# A minibinder against a MaoC-like domain

## The starting design and how it sat

The starting design was a 71-residue minibinder modelled against a MaoC-like domain-containing protein from Rhodospirillales.

Target sequence: MAGLSVGERFEQVVTFDEAGARAFAALVGDFNPAHHDEDFASKGRFGGLIISGTQSTGMMMAMTATYLAGKGKALGLDYSFKFRKAVRMGESVTMAWEVTHVTAKPGLGDIIDMTGTLTVHSTGEVAVTGTGKAVLLADQAAE

Starting binder sequence: SLAGLSFRIRFEFDPDDLDDDGYEADNIEMMAAMLRIMLQELVNQGYITEEQMEQALDDFRANGDAPVRLS

Predicted complex (target, then binder):
């Protein structure tokens, strides 16, 4: 079973179809009309419905959970996100993370630091940046 | 043991984007809802108590940041 290395990168492409994005926002209780009301959203500076920030950041965090689960038992510890631009419903994006530090902690496992981006395909712009920290547990430490 | 570790999540909004009426940049309750989902999983796994979760959510609403100590 391989650990993580500094510079290791993982990514996924996501398309935010309107039906799914509206459903996500409703599920998490985000009733901001920018995600639900086409008339309201069309009059805003973005000209249409935008995805909930809970969806973009939630999916970015889930990527780290999924990726680390392939390496062993892991737990997310610390995430930060900066919202730079809204993302319109219908857009495709690449969400990517890169490992920036790996710190061995005897008796516990490895502390993994990562930086992430969400980049919009149609514009090439970075809409979200983030940092993440997780622990990849040594088998004995999980007990 | 996870003793000594904490969980936290923070959100920061680009000041240039905060002037749009439809953007959710100022919706602290929406971000607290995401935090609750994450904290609930920690409760389910036994790493924090429900009381810790509720306190962290109150602190997050008040301060925008609420590290939660794992056990």
């Amino acid at each position: 079973m391989a650990g993580l290395s500094v510079g290791e990168r993982f990514e996924q492409v996501v398309t935010f179809d309107e039906a799914g994005a509206r459903a996500f926002a409703a599920l998490v209780g985000d009733f901001n009309p920018a995600h639900h009301d086409e008339d309201f959203a069309s009059k805003g500076r973005f000209g249409g419905l935008i995805i909930s920030g809970t969806q973009s950041t939630g999916m970015m965090m889930a990527m780290t959970a999924t990726y680390l689960a392939g390496k062993g038992k892991a737990l997310g510890l610390d995430y930060s996100f900066k919202f730079r631009k809204a993302v319109r419903m219908g857009e495709s994006v690449t969400m990517a993370w890169e490992v920036t530090h790996v710190t061995a902690k005897p008796g516990l496992g490895d502390i993994i630091d990562m930086t992430g981006t969400l980049t919009v395909h149609s514009t090439g712009e970075v809409a979200v940046t983030g940092t993440g920290k997780a622990v990849l547990l040594a088998d004995q430490a999980a007990e | 043991s996870l003793a000594g570790l904490s969980f936290r999540i923070r959100f920061e909004f680009d000041p240039d984007d905060l002037d749009d009426d439809g953007y959710e940049a100022d919706n602290i309750e929406m971000m607290a809802a995401m935090l609750r989902i994450m904290l609930q999983e920690l409760v389910n796994q036994g790493y924090i108590t429900e009381e810790q979760m509720e306190q962290a959510l109150d602190d997050f609403r008040a301060n925008g940041d609420a590290p939660v100590r794992l056990s």

Nothing here was measured: the structures were predicted, and each change in binding reflects a computed assessment of that variant's interface.

The binder's first strand, from Phe7 to Phe13, ran alongside a target strand, with backbone hydrogen bonds to the target's Leu77, Tyr79, Phe81 and Phe83. The following acidic loop reached the target's Arg45. The binder's first helix then lay against the target's Val28, Asp30, Thr54 and Met61. Each candidate was made from the working design, the best so far, and compared with it.

## The paired strand and the helix beside it

Lysine in place of Arg10, on the binder's strand, left predicted binding about the same. Lysine kept the backbone bonds to the target's Tyr79 and Phe81 and the contact with Ser80, but lost the salt bridge to Asp78. The binder's Arg8 took up that bridge, which may have compensated. Arg10 stayed.

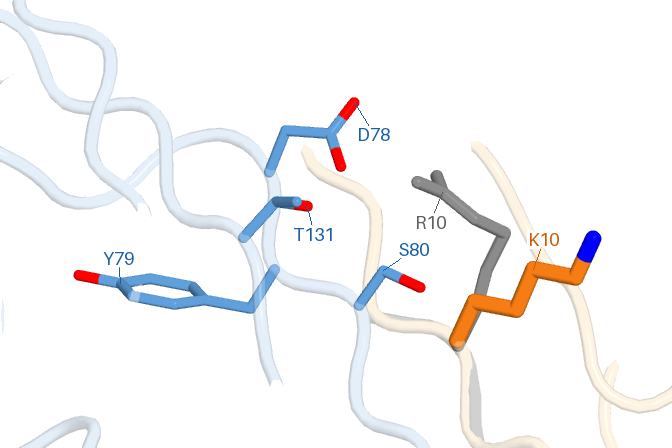
Lysine in place of Arg10 near the target's Asp78, Tyr79 and Ser80, with the old side chain gray, the new one orange and target residues blue. Here and below, any dashes link polar atoms that lie close in one sampled model; the text follows the consensus of the predictions, so the two can differ.

Alanine in place of Met30, in the binder's helix, gave a predicted gain. Methionine had touched the target's Asp30 and Thr54, while alanine reached only Asp30. The binder's Met31 now met Thr54, and its Asp26 met the target's Asn32, so the smaller side chain may have let the helix settle differently. This became the working design.

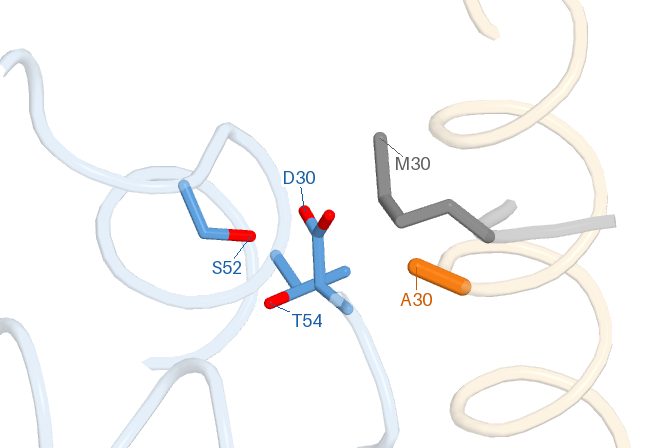
Alanine in place of Met30, beside the target's Asp30, Ser52 and Thr54.

Methionine in place of Phe7 brought a predicted loss and was dropped. At the start of the binder's strand, the ring had rested on the target's Gly76 and Leu77. The candidate could not be placed reliably, leaving its contacts unknown, but a flexible chain may cover that surface less well than a flat ring.

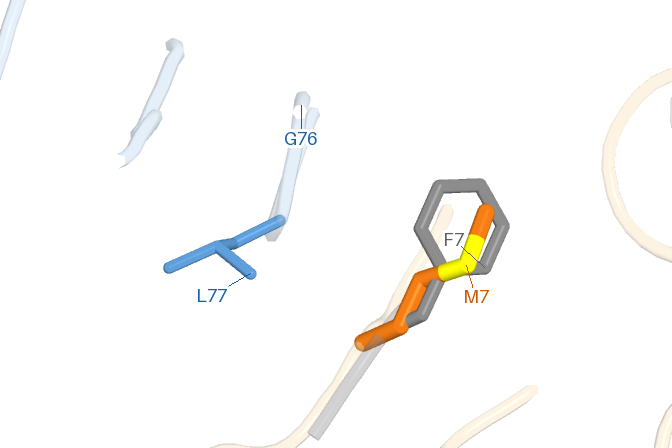
Methionine in place of Phe7, with the target's Gly76 and Leu77.

Isoleucine in place of Leu5, with methionine in place of both Phe13 and Leu18, also produced a predicted loss. Leu5 had lain against the target's Leu77 and Leu108, Phe13 had met Phe83, and Leu18 had grazed Phe46. With three mutations and no dependable model of the complex, the cause stayed unresolved. None was kept.

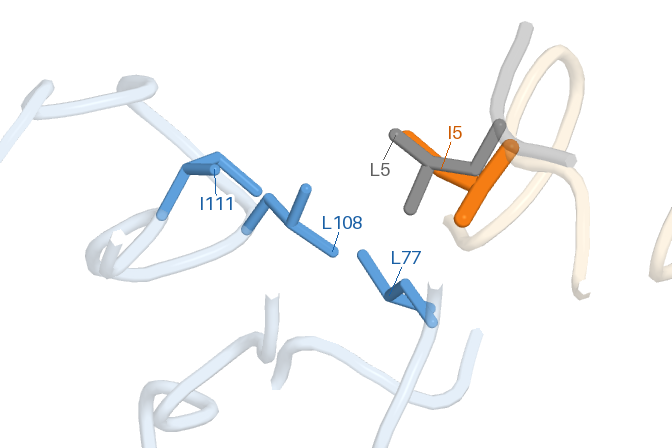
Isoleucine in place of Leu5, near the target's Leu77, Leu108 and Ile111.

A large predicted loss followed lysine in place of Ile9 together with glycine in place of Met31. Ile9 had contacted the target's Met61, and Met31 its Gly53, Thr54 and Phe83. The new arrangement was uncertain. A charge in a nonpolar patch could have been responsible, as could glycine, which removes a side chain and tends to destabilize helices. Both were discarded.

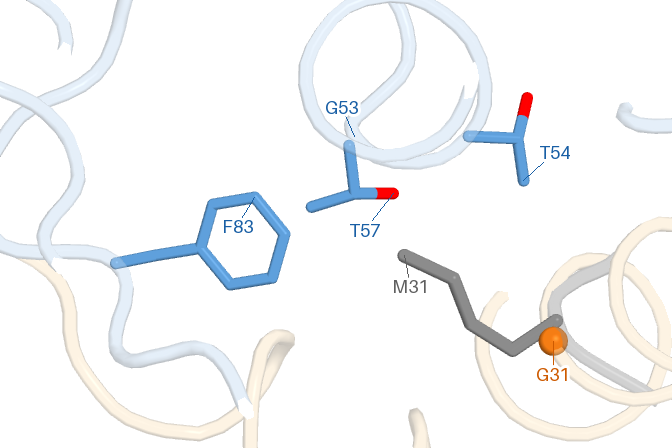
Glycine in place of Met31, with the target's Gly53, Thr54, Thr57 and Phe83.

Serine in place of Tyr23, in the binder's helix, made little predicted difference. In the working design, tyrosine only brushed the target's Asn32, His35 and Ile50. Serine still skimmed Ile50, though the binder's Asp26 lost contact with Asn32. The ring apparently contributed little at this stage, but it was retained.

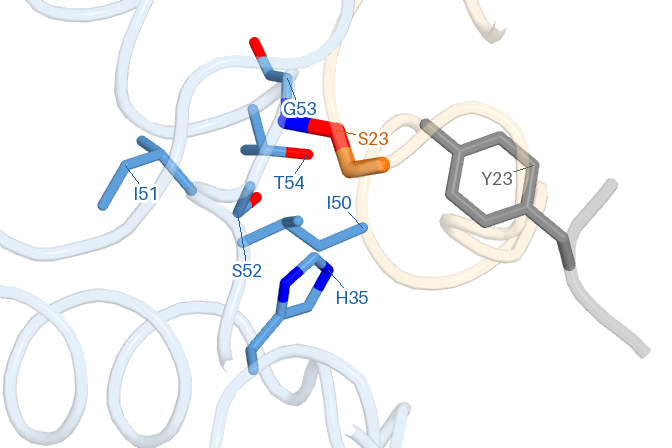
Serine in place of Tyr23 near the target's His35, Ile50 and Gly53, with the old binder laid onto the new pose.

## Around the target's Phe83 and the binder's acidic loop

Leucine in place of Phe11 and phenylalanine in place of Leu18 together yielded a predicted gain. On the strand, Leu11 kept the target's Phe81 and Phe83 but gave up Thr57. In the loop, where leucine had hardly reached the target's Phe46, Phe18 nestled against Phe46, Phe83, Arg84, Lys85 and Ala86. The binder's Asp17 also formed a salt bridge with the target's Lys85, while Met31 left Phe83. The broader loop contact was a plausible cause, although neither mutation was tested alone. Both were carried forward.

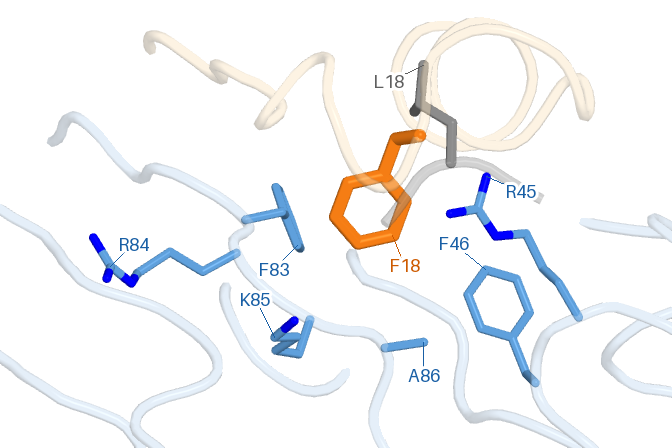
Phenylalanine in place of Leu18, among the target's Phe46, Phe83, Arg84, Lys85 and Ala86.

Combining phenylalanine in place of Ile9, lysine in place of Glu12 and glutamate in place of Asp26 led to a predicted loss. Phe9 added contact with the target's Phe81, but the binder's Leu11 lost it. Lys12 remained against the target's Lys82, also positive, and both it and the binder's Asp14 lost backbone bonds to Phe83. In the helix, Glu26 gave up aspartate's hydrogen bond to the target's Asn32. Frayed strand pairing may have mattered, but no single mutation could be blamed, and all were dropped.

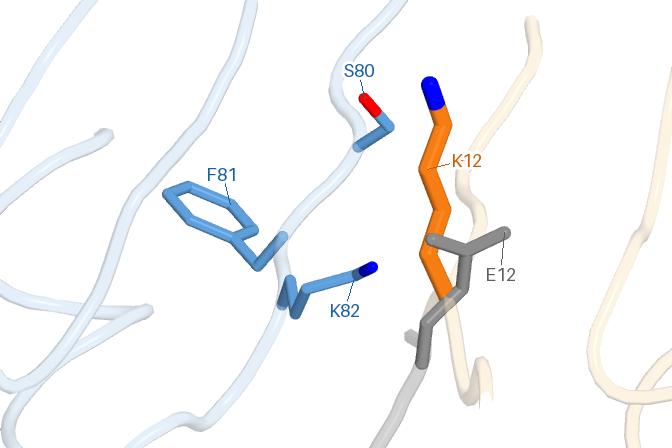
Lysine in place of Glu12, beside the target's Ser80, Phe81 and Lys82.

Predicted binding held steady with glutamate in place of Asp16. This binder loop residue bonded to the target's Arg45 through its backbone both before and after, so side-chain length probably mattered little. Asp16 stayed.

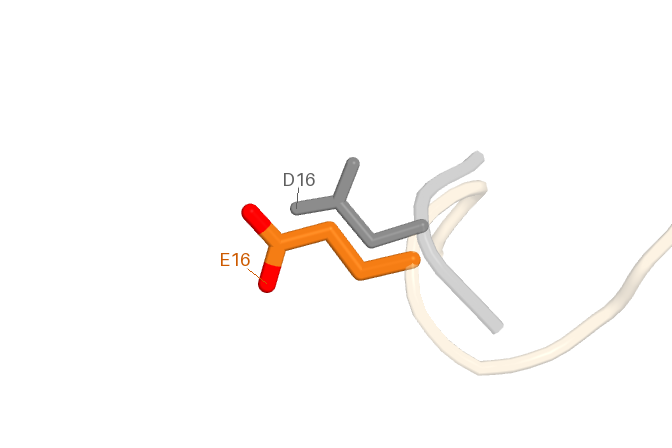
Glutamate in place of Asp16, with no target residue close enough to be drawn.

Leucine in place of Ile9, valine in place of Ala33 and glutamate in place of Pro67 gave a predicted gain and entered the working design. Leu9 touched the target's Met61 and Tyr79, as isoleucine had. Position 33 in the helix and position 67 in the second strand had no consistent target contact before or after, and the binder's Met34 lost the target's Val28 and Thr54. These contacts did not explain the gain.

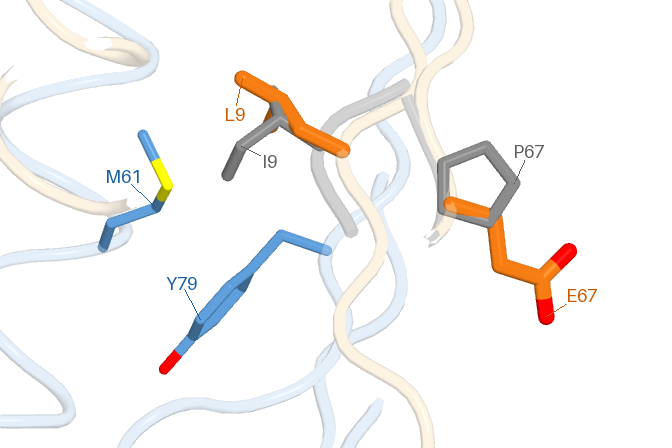
Leucine in place of Ile9 and glutamate in place of Pro67, with the target's Met61 and Tyr79.

The candidate with leucine in place of Ser1 and tyrosine in place of Phe13 showed a predicted loss and was set aside. At the binder's tip, Leu1 made fuller contact with the target's Leu108, and Tyr13 still lay on Phe83. However, the binder's Tyr23 lost its hydrogen bond to the backbone of the target's Gly53, and Asn27 lost contact with that glycine. Either mutation might have disturbed the helix's seating.

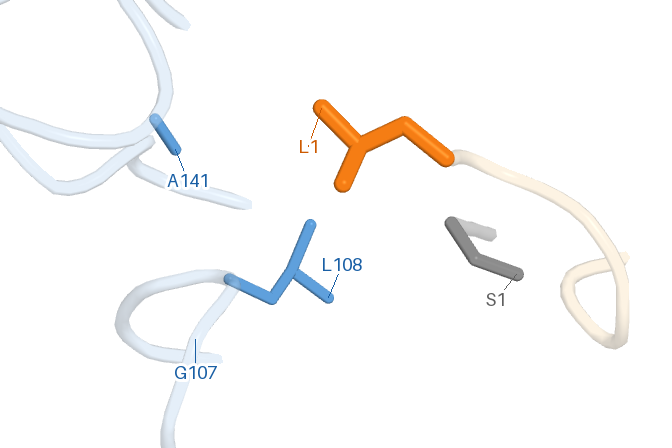
Leucine in place of Ser1, near the target's Gly107, Leu108 and Ala141.

Two reversions, leucine in place of Phe18 and methionine in place of Ala30, left the prediction essentially unchanged. Leu18 retained only the target's Phe83 and Arg84. Met30 exchanged the target's Val28 for Thr54, to which the binder's Asn27 and Met31 now made backbone hydrogen bonds. New helix contacts may have offset the thinner loop contact, so neither Phe18 nor Ala30 looked indispensable. The working design kept both.

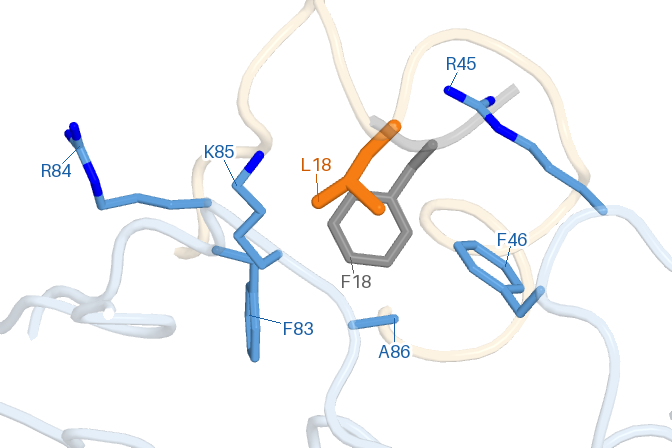
Leucine in place of Phe18, with the target's Phe46, Phe83, Arg84 and Lys85.

## The His35 site, the loop and the strand edge

Glutamate in place of Asn27, in the binder's helix, delivered a predicted gain. Asparagine had simply rested against the target's Gly53. Glutamate hydrogen-bonded to His35 and to the Gly53 backbone, which lost its bond to the binder's Tyr23. A carboxylate is a good hydrogen-bond acceptor, and these bonds apparently outweighed the nearby negative charge of the target's Asp30. Glu27 was adopted.

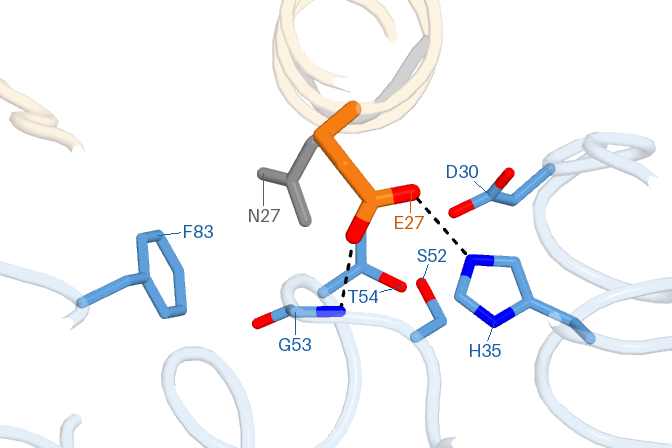
Glutamate in place of Asn27, near the target's Asp30, His35, Gly53 and Thr54.

Alanine in place of Asp16 had no clear predicted effect and was not kept. The backbone bond to the target's Arg45 survived removal of the charge, suggesting again that this side chain did little.

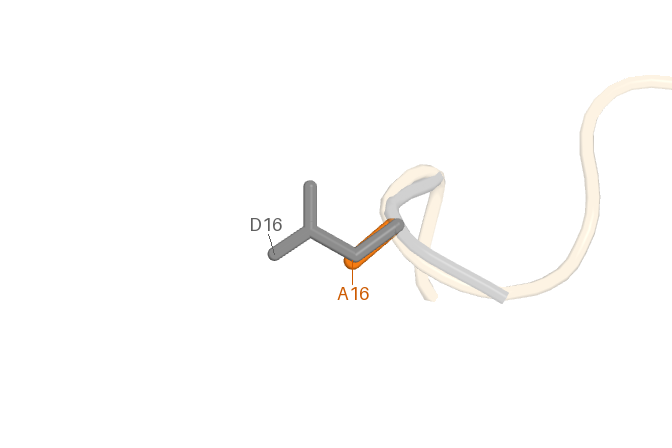
Alanine in place of Asp16, with no target residue near enough to show.

With lysine in place of Arg10 and alanine in place of Asp16 together, predicted binding stayed level. Lys10 preserved arginine's strand contacts, while Ala16 lost the backbone bond and only grazed the target's Arg45. That bond seemed dispensable. The working design stood.

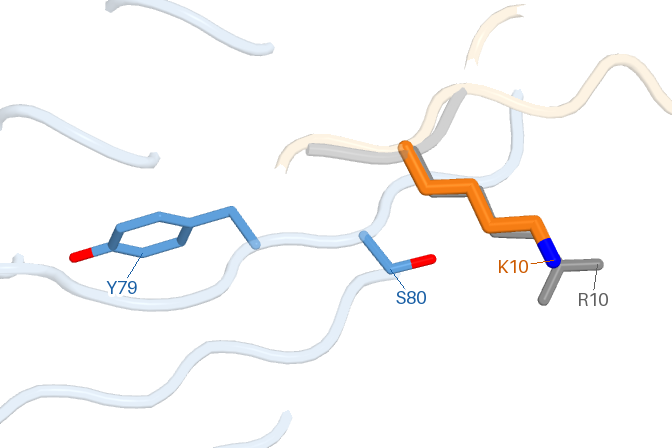
Lysine in place of Arg10 in the double mutant, with the target's Tyr79 and Ser80.

Lysine in place of Arg10 alone likewise brought neither a predicted gain nor a loss. Arginine no longer bridged to the target's Asp78 in this working design, and either residue bonded to the Tyr79 and Phe81 backbone and touched Ser80. The two appeared interchangeable, and arginine remained.

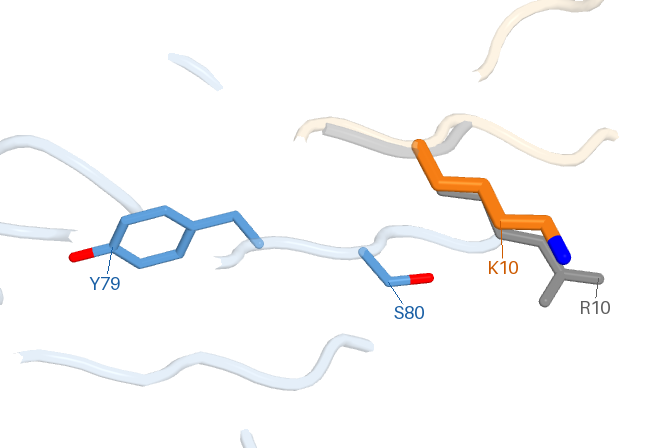
Lysine in place of Arg10, alongside the target's Tyr79 and Ser80.

Glutamate in place of Arg8, on the binder's strand, caused a predicted loss. The backbone pairing with the target's Leu77 and Tyr79 persisted, and a backbone bond to Asp78 appeared. But a negative side chain now lay against Asp78 where a positive one had been, making repulsion the likely cause. Arg8 was kept.

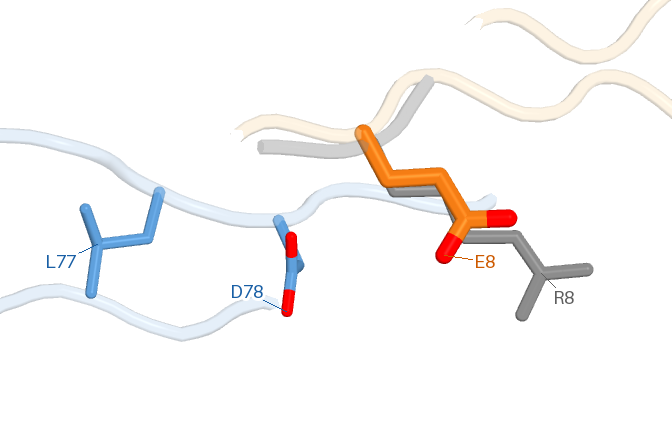
Glutamate in place of Arg8, next to the target's Leu77 and Asp78.

Aspartate in place of Glu27 resulted in a large predicted loss and was rejected. One methylene shorter, it still bonded to the target's His35 and sat near Asp30, but missed the Gly53 backbone. The binder's Tyr23 also lost contact with the target's Asn32. Aspartate seemingly bore the charge penalty without the reach to make up for it.

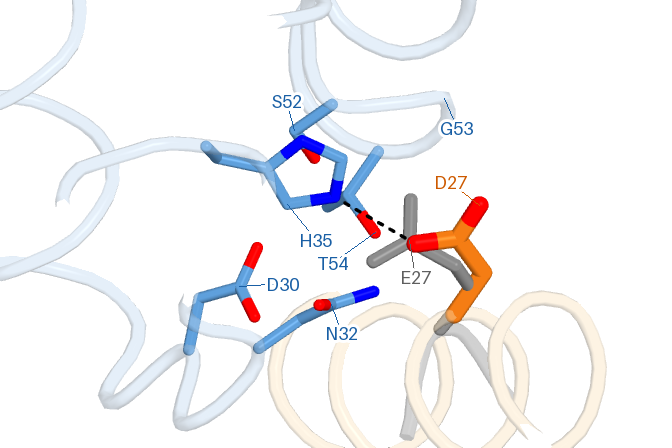
Aspartate in place of Glu27, near the target's Asp30, Asn32, His35 and Gly53.

Leucine in place of Phe7 came with a predicted loss and was not adopted. Both side chains touched the target's Leu77. The binder's Leu5 lost the target's Ile111, while Leu2 gained Leu75. These shifts did not clearly explain the result, though, as with methionine, the ring's shape may have been missed.

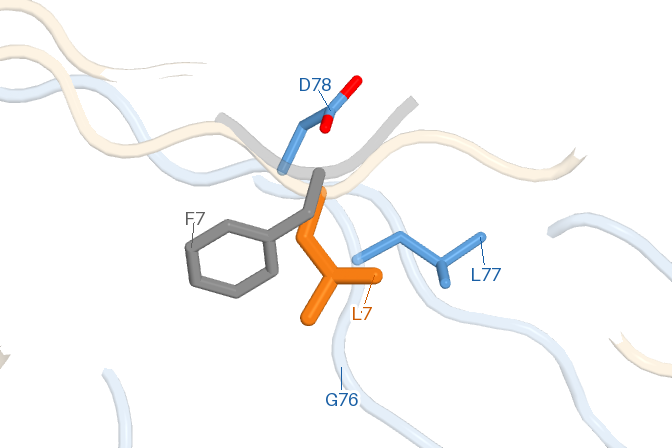
Leucine in place of Phe7, beside the target's Gly76, Leu77 and Asp78.

## The whole interface

The best design was the one that introduced Glu27, and it also carried Leu9, Leu11, Phe18, Ala30, Val33 and Glu67. It showed a large predicted gain over the start, with a confidently modelled interface.

Final binder sequence: SLAGLSFRLRLEFDPDDFDDDGYEADEIEAMAVMLRIMLQELVNQGYITEEQMEQALDDFRANGDAEVRLS

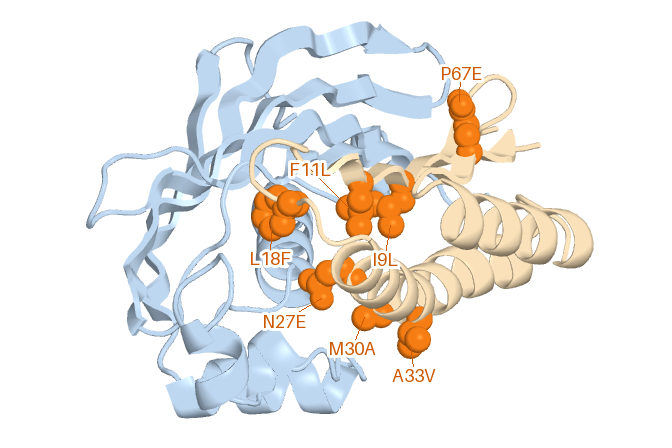
The final complex, with the target pale blue, the binder pale orange and side chains that differ from the start as orange spheres.

The predictions favored a binder strand paired with the target from Leu77 to Phe83, with nonpolar side chains at binder positions 9, 11 and 13 covering the target's Tyr79, Phe81 and Phe83. Position 7 preferred phenylalanine to methionine or leucine. Position 8, beside the target's Asp78, favored arginine over an acid, while position 10 accepted arginine or lysine.

In the binder's loop, Phe18 fitted between the target's Phe46 and Ala86, though its separate benefit was unproven. Asp17 and Asp19 complemented the target's Lys85 and Arg45, and position 16 was tolerant. In the helix, the predictions favored glutamate at 27, long enough to reach both the target's His35 and the Gly53 backbone, and, less firmly, alanine at 30.

The clearest things to avoid, according to the predictions, were aspartate at binder position 27, glutamate at 8, losing the ring at 7, and combining lysine at 9 with glycine at 31.